The target is a bacterial DUF4062 domain-containing protein, with the sequence MQRVKLFKGLETEVEALEQQINVWVESEGAKIIQVTGNIATQSYNPAAKSGSSLQSNVAAASDVLIVVLYEKG

The starting design is an 80-residue minibinder: SNEFYPRALRFAFSHSRALRKEFAAKGFRLVSFTLVPKDGDPVVTNIFEKGDRRIEVEADGRELSDGTIDADVSIRDLSN

A model of the two together, with the target as the first chain:
């Protein structure tokens, strides 16, 4: 039976995402069928509408959603 | 089996990271990547965009006897 596991993080943190996936594969005994990463075009909103401080010192990074299609082996 | 997938995943992520740096220098951004095993070998596809340009980079991996992955890389311009 095919199953889906989702991972979400920042595109600048892909090494951490790789480690999370590998740990999960080991613990679950997952047989990976396909891995897809989708990078969002905007992770930050520099034009915040409220009176909060601008996040000018935050590095521009996009969210990545990783979709792992797998089965238990 | 599980050993293969960690190496394939490592290849996919390091390949995508290297391409992202190269294409960013040309003004492209990474939109998506996909790893699919093909007869036990990793196939990795990266999609890049810059304005109306859309480029696909496909790496058809082959695991060598020493456990490393060698890939044939092809590039397609998917723009109109």
């Amino acid at each position: 039976m095919q199953r889906v596991k989702l991972f979400k993080g920042l595109e600048t943190e892909v090494e951490a995402l790789e480690q999370q996936i590998n740990v999960w594969v080991e613990s679950e005994g997952a047989k990976i069928i396909q891995v897809t990463g989708n990078i969002a075009t905007q992770s930050y909103n520099p034009a915040a509408k409220s009176g909060s401080s601008l996040q000018s010192n935050v590095a521009a990074a996009s969210d990545v959603l990783i979709v792992v299609l797998y089965e238990k082996g | 089996s599980n050993e293969f997938y960690p190496r394939a995943l490592r290849f996919a992520f390091s390949h995508s990271r290297a391409l992202r740096k190269e294409f960013a220098a040309k003004g492209f951004r990474l939109v998506s990547f996909t790893l699919v095993p093909k007869d036990g070998d990793p196939v990795v596809t990266n999609i890049f965009e810059k304005g109306d340009r859309r480029i696909e980079v496909e790496a058809d991996g082959r695991e060598l006897s020493d456990g490393t992955i060698d890939a044939d890389v092809s590039i397609r311009d998917l723009s109109n």

All structures and binding outcomes here are computed, and none is measured.

The binder's first strand pairs with a target strand, with Val31, Phe33 and Leu35 making backbone hydrogen bonds to target Ile39, Gly37 and Val35. Its first helix lays Leu9 and Phe13 against a target helix, while Arg10 and Arg17 form salt bridges with target Glu18 and Glu15. Each step mutates the parent, meaning the best binder so far.

Problem. Val31 pairs with target Ile39, while Thr34 and Pro37 touch target Gln34 and Ile33. Briefly, what does Val31→Met + Thr34→Leu + Pro37→Val do to binding?

Solution. It greatly impairs predicted binding, leaving no reliable pose. Changing the pairing strand and the loop proline after it may disturb their shape.

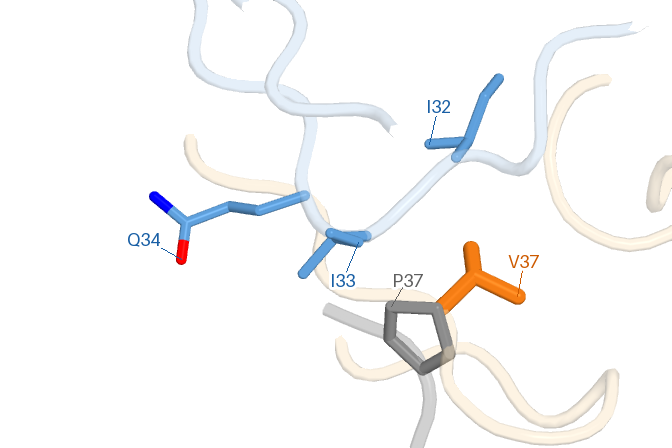
Pro37→Val, overlaid on the parent's pose near target Ile32, Ile33 and Gln34, with the old side chain gray, the new one orange and target residues blue. These views use one predicted model apiece and draw its polar contacts as dashes; the description keeps to bonds found in a majority of the models.

Problem. Next to Thr34, Leu35 pairs with and rests against target Val35. How does Thr34→Tyr + Leu35→Met affect recognition of the target?

Solution. Predicted recognition suffers badly, and the binder cannot be placed with confidence. Both steps so far remove Thr34, whose branched side chain suits a strand, but neither isolates it.

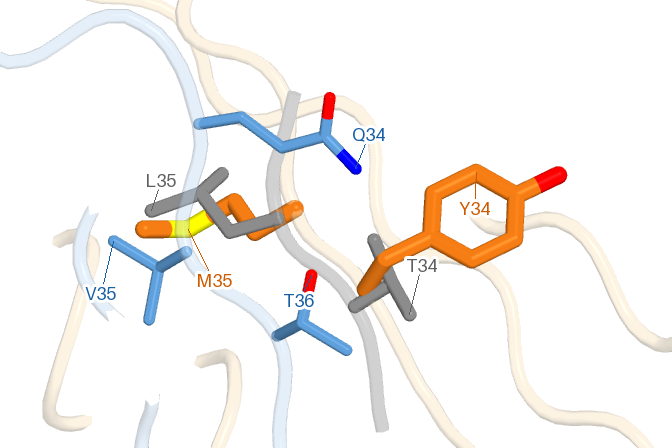
Thr34→Tyr + Leu35→Met beside target Gln34, Val35 and Thr36.

Problem. Helix residue Ser16 has no lasting contact, and strand residue Leu30 touches target Ile39. Would Ser16→Arg + Leu30→Gln strengthen the grip?

Solution. Yes, modelled binding strengthens greatly, and this variant becomes the parent. Arg16 lies against target Glu11, forming a salt bridge and a hydrogen bond to its backbone. Gln30 still touches target Ile39, and Phe33 gains target Val64. A long, positive side chain reaching the acidic loop residue is the likely benefit, though Gln30 may contribute.

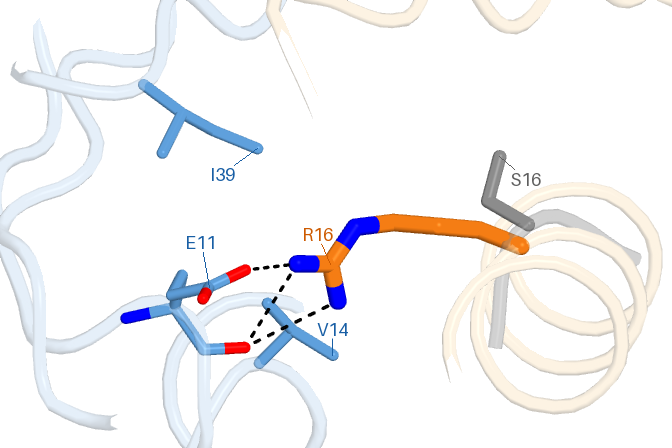
Ser16→Arg with target Glu11, Val14 and Ile39.

Problem. Arg10 and Arg20 form salt bridges with target Glu18 and Glu11, and Phe33 covers target Gly37, Ile39, Val64 and Ile66. If the binder carried Arg10→Lys + Arg20→His + Phe33→Lys, would binding get stronger?

Solution. No, it is predicted to weaken sharply, with no dependable pose. Lysine would put a charge on a nonpolar patch, and the shorter, mostly neutral histidine probably cannot replace Arg20's salt bridge.

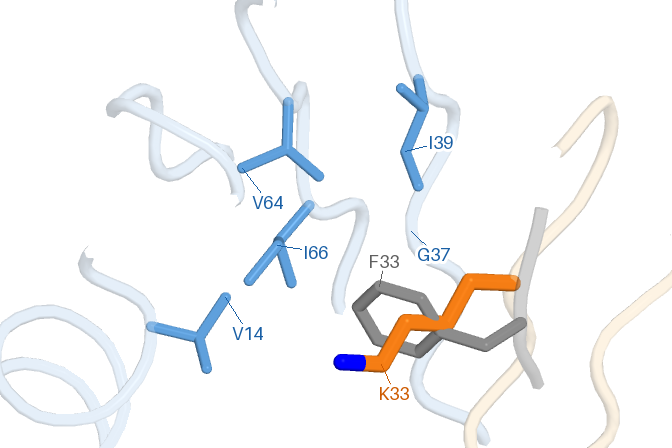
Phe33→Lys, overlaid on the parent's pose, with target Gly37, Ile39, Val64 and Ile66.

Problem. Phe33 covers that patch, and Leu35 pairs with target Val35. Is the Phe33→Arg + Leu35→Ala variant predicted to bind more strongly?

Solution. No, it appears to bind far more weakly, and its position is uncertain. The strand loses two large hydrophobic side chains on the same face, which probably removes much of its hold.

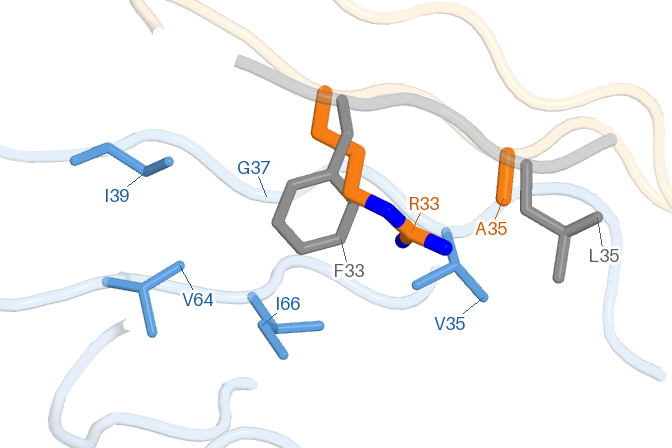
Phe33→Arg + Leu35→Ala, overlaid on the parent's pose, with target Val35, Gly37, Ile39 and Val64.

Problem. Arg20 forms a salt bridge with target Glu11, and Leu35 sits opposite target Val35. Would the Arg20→Asp + Leu35→Phe variant lose grip?

Solution. Yes, its predicted grip loosens. Phe35 keeps the backbone bond and rests on target Val35, but Asp20 brings a negative charge close to target Glu11, and Arg16 loses its salt bridge and hydrogen bond there. Repulsion is the likelier cause.

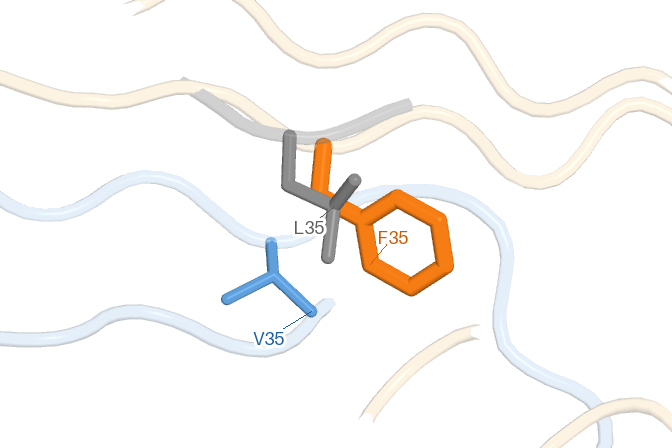
Leu35→Phe beside target Val35.

Problem. Tyr5 touches target Lys31 and bonds to the backbone of target Ile32. Leu9 meets target Glu18 and Ile21, and Arg10 pairs with that same glutamate. What does Tyr5→Lys + Leu9→Val + Arg10→Lys do to binding?

Solution. It severely impairs computed binding. Lys5 holds no lasting contact, while Val9 and Lys10 only graze target Ile32 and Glu18, respectively. Glu3 and Phe4 pick up contacts, but these apparently cannot make up for three weakened attachments along the helix.

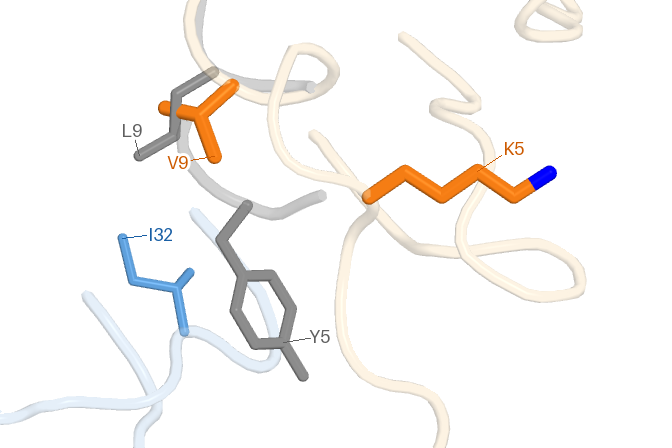
Tyr5→Lys + Leu9→Val near target Ile32, with the parent overlaid on the new pose.

Problem. Tyr5 lies against target Lys31 and Ile32, whereas Ala18 in the helix and Gly40 in a loop have no regular partner. How does Tyr5→Gln + Ala18→Arg + Gly40→Gln affect recognition?

Solution. Predicted recognition improves, and all three mutations join the parent. Gln5 hydrogen-bonds to the backbones of both target Ala30 and Ile32, and Phe13 gains target Ile21. The amide plausibly suits this exposed strand edge. Arg18 and Gln40 stay off the target, though indirect effects remain possible.

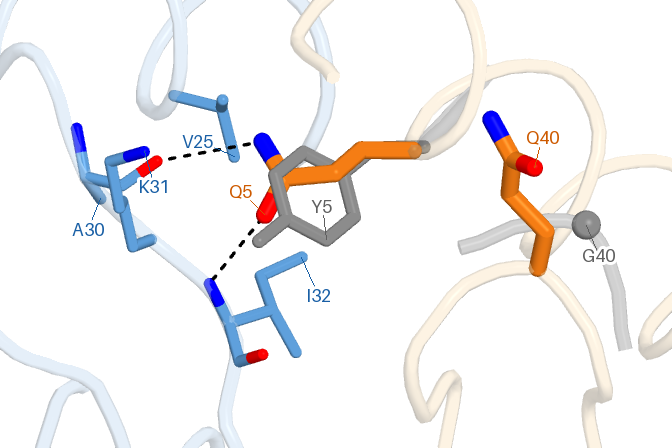
Tyr5→Gln + Gly40→Gln with target Val25, Ala30, Lys31 and Ile32.

Problem. Asn2, at the start of the helix, has no lasting contact. Phe33 fills the nonpolar patch, and Val36 brushes target Ile33 and Gln34. Would Asn2→Met + Phe33→Trp + Val36→Thr strengthen the grip?

Solution. No, the modelled grip weakens greatly. The mutated positions keep the same contacts, but Arg10 loses its salt bridge and Arg16 its bond to the backbone of target Glu11. The larger ring may nudge the helix out of place.

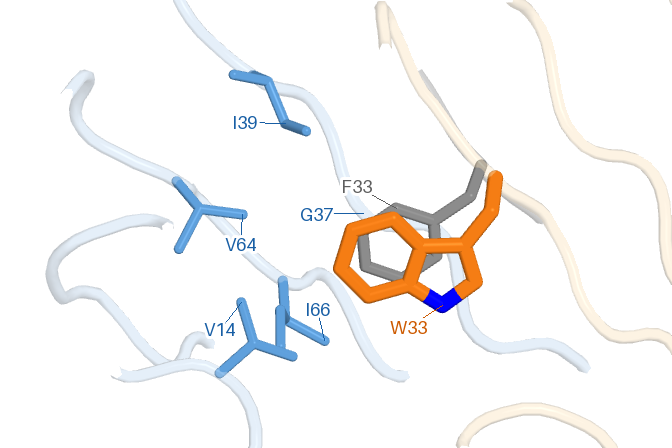
Phe33→Trp among target Val14, Gly37, Ile39, Val64 and Ile66.

Problem. Val31 bonds to target Ile39 through its backbone, next to the patch under Phe33, while Asn2 stays clear. With Asn2→Met + Val31→Lys + Phe33→Trp, would binding get stronger?

Solution. No, it is expected to weaken. Lys31 keeps the backbone bond, and Trp33 also reaches target Val14. However, Gln5 loses target Ala30 and Leu9 loses target Ile21, again suggesting that a bulkier ring comes at the helix's expense.

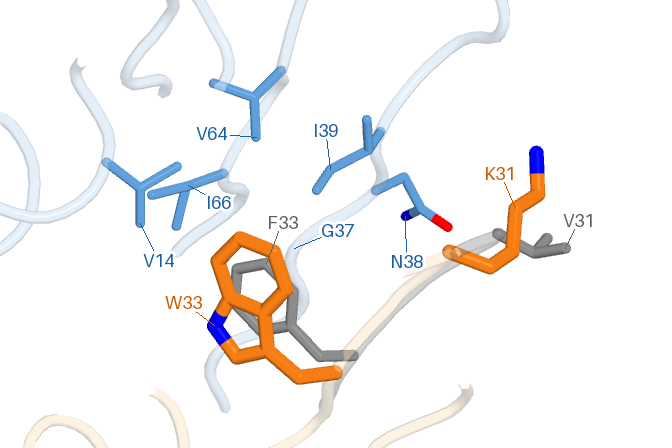
Val31→Lys + Phe33→Trp with target Val14, Gly37, Asn38 and Ile39.

Problem. Leu9 rests on target Ile21, Phe33 occupies its patch, and Asn2 has no partner. Is the Asn2→Met + Leu9→Ile + Phe33→Trp variant predicted to bind more strongly?

Solution. No, it appears much weaker. Trp33 again reaches target Val14, but Ile9 only skims the surface around target Ile21, and Arg10 lets go of target Glu18. Isoleucine branches close to the backbone and may fit this helix position less well than leucine.

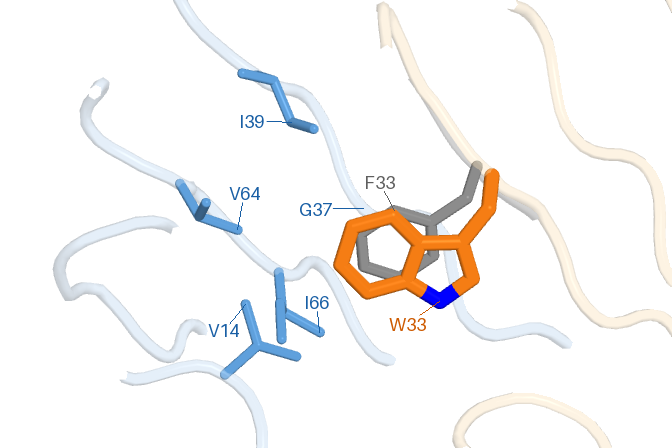
Phe33→Trp with target Val14, Ile39, Val64 and Ile66.

Problem. Phe33 sits over target Gly37, Val36 grazes target Ile33 and Gln34, and Ser79 in the tail makes no regular contact. Would the Phe33→Trp + Val36→Thr + Ser79→Thr variant lose grip?

Solution. Yes, its computed grip loosens. Trp33 adds target Val14, but Leu9 loses target Ile21 and Arg10 loses target Glu18. All four tryptophan variants fall behind and shed some helix contacts, which casts suspicion on the ring, although none changes it alone. The contacts do not clearly explain why some fall further.

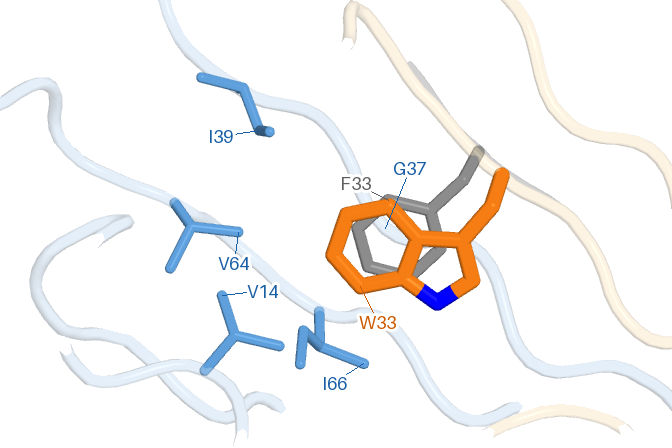
Phe33→Trp beside target Val14, Gly37, Val64 and Ile66.

Problem. Arg16 holds target Glu11 by both side chain and backbone, and Val36 lightly meets target Ile33 and Gln34. What does Arg16→Ser + Val36→Met do to binding?

Solution. It strongly impairs predicted binding. Met36 settles on target Gln34, but Ser16 has no lasting contact, and Phe33 loses target Val64 and Ile66. Serine seems too short to reach the loop, supporting the idea that Arg16 contributes to the earlier gain.

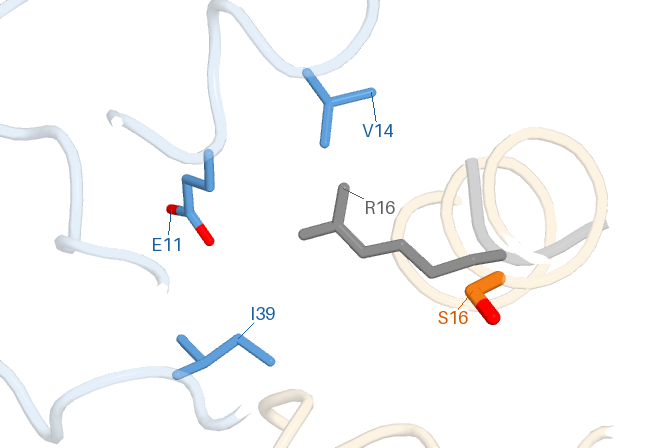
Arg16→Ser with target Glu11, Val14 and Ile39.

Problem. Pro6 in the helix brushes target Glu18 and Asn22, Arg16 holds target Glu11, and Thr34 touches target Gln34. How does Pro6→Thr + Arg16→His + Thr34→Ser affect recognition?

Solution. Modelled recognition suffers greatly. His16 rests on target Val14 instead of bonding to the glutamate, and Thr6 and Ser34 make only faint contacts. Histidine probably lacks the necessary reach and charge, and serine may support the strand less well.

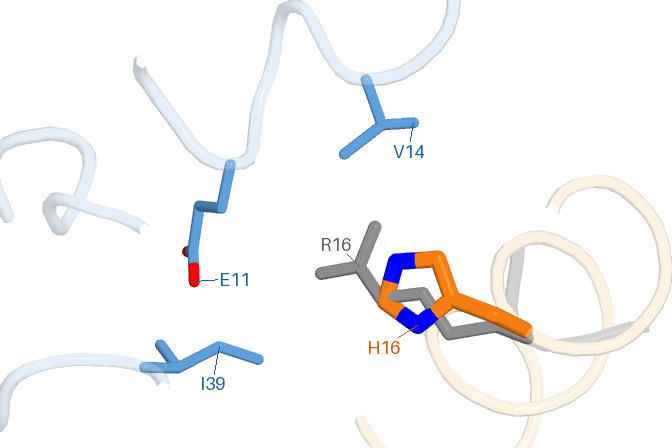
Arg16→His with target Glu11, Val14 and Ile39.

Problem. Arg16 bonds to target Glu11, Ser32 skims target Gly37 and Asn38, and Phe33 covers the nonpolar patch. Would Arg16→Tyr + Ser32→Thr + Phe33→His strengthen the grip?

Solution. No, the predicted grip is far weaker, and no trustworthy pose emerges. Tyrosine cannot form the salt bridge, and histidine is smaller and more polar than phenylalanine, so two anchors probably weaken together.

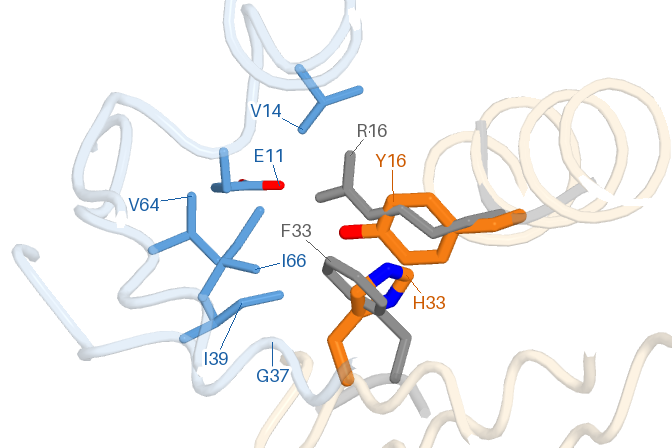
Arg16→Tyr + Phe33→His, overlaid on the parent's pose, with target Glu11, Val14, Ile39 and Val64.

Problem. Along the strand, Arg29 touches target Thr41, Phe33 the nonpolar patch, and Leu35 target Val35. If the binder carried Arg29→Met + Phe33→Arg + Leu35→Phe, would binding get stronger?

Solution. No, it is predicted to weaken greatly, with no settled placement. Arg33 now fares badly beside either a small or a large residue at 35, which suggests that burying its charge is costly.

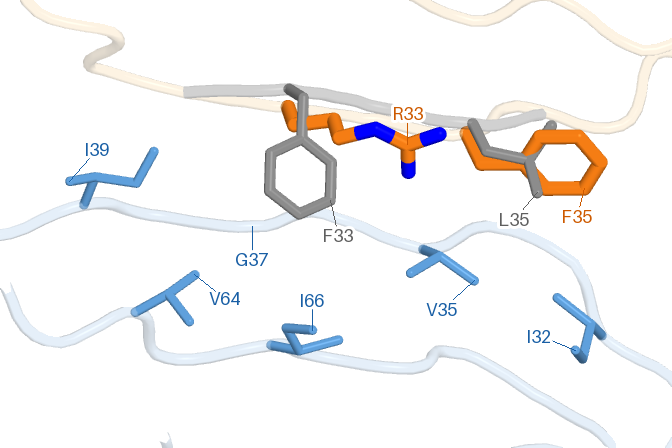
Phe33→Arg + Leu35→Phe, overlaid on the parent's pose, with target Val35, Ile39, Val64 and Ile66.

Problem. Gln5 bonds to the backbones of target Ala30 and Ile32, Pro6 grazes target Glu18 and Asn22, and Glu58 on the third strand has no regular contact. Is the Gln5→Tyr + Pro6→Ile + Glu58→Arg variant predicted to bind more strongly?

Solution. No, it appears comparable, and the parent stays. Tyr5 lies on target Lys31 and Ile32, Ile6 meets target Asn22 and Glu26, and Arg58 stays clear. The added packing may offset the hydrogen bonds lost at binder positions 5 and 16.

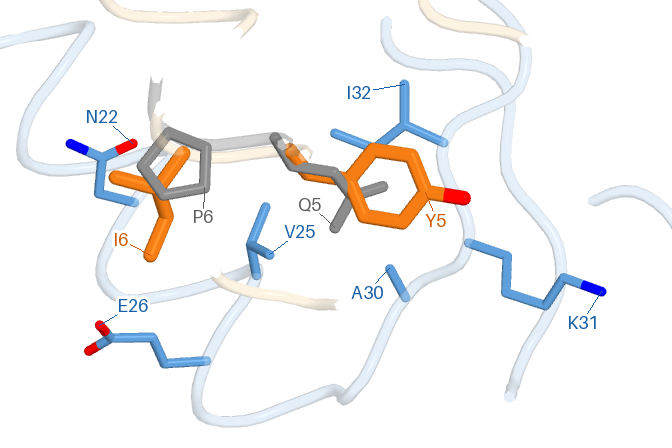
Gln5→Tyr + Pro6→Ile with target Asn22, Glu26, Lys31 and Ile32.

Problem. Arg10 pairs with target Glu18, Phe13 lies across target Val14, Glu18 and Ile21, and Ser32 brushes target Gly37 and Asn38. Would the Arg10→Asn + Phe13→Lys + Ser32→His variant lose grip?

Solution. Yes, its expected grip loosens. Asn10 has no lasting contact, and Lys13 keeps only target Glu18. His32 hydrogen-bonds to target Asn38 and the backbone of target Gly37, but this apparently cannot repay the lost salt bridge and aromatic packing.

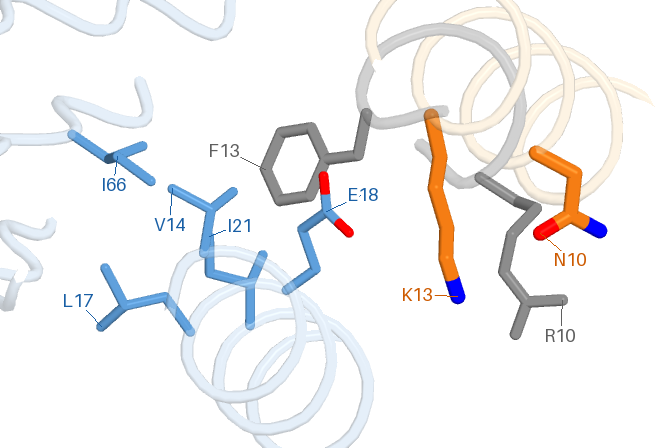
Arg10→Asn + Phe13→Lys with target Val14, Leu17, Glu18 and Ile21.

The best design carries Tyr5→Gln + Ser16→Arg + Ala18→Arg + Leu30→Gln + Gly40→Gln and is predicted to bind far better than the start, with a confidently modelled interface. Its sequence is SNEFQPRALRFAFSHRRRLRKEFAAKGFRQVSFTLVPKDQDPVVTNIFEKGDRRIEVEADGRELSDGTIDADVSIRDLSN

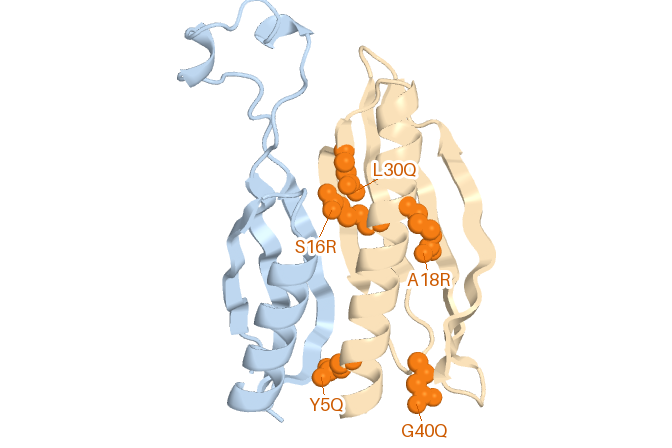
The final complex, with the target pale blue, the binder pale orange and side chains that differ from the start shown as orange spheres.

For this target, the predictions favor a binder strand that pairs through positions 31, 33 and 35, with Thr34 and Leu35 retained and phenylalanine at 33 covering target Gly37, Ile39, Val64 and Ile66. On the binder's helix, they favor hydrophobic Leu9 and Phe13 alongside long, positive side chains: Arg10 for target Glu18, Arg17 for target Glu15, and Arg16 and Arg20 for target Glu11. Position 5 accommodates glutamine or tyrosine against target Ile32.

Because the mutations come in groups, each position's role is an inference. With that limit, the predictions argue against charged, polar or larger residues at 33, a negative charge at 20, replacing Arg16, and valine or isoleucine at 9.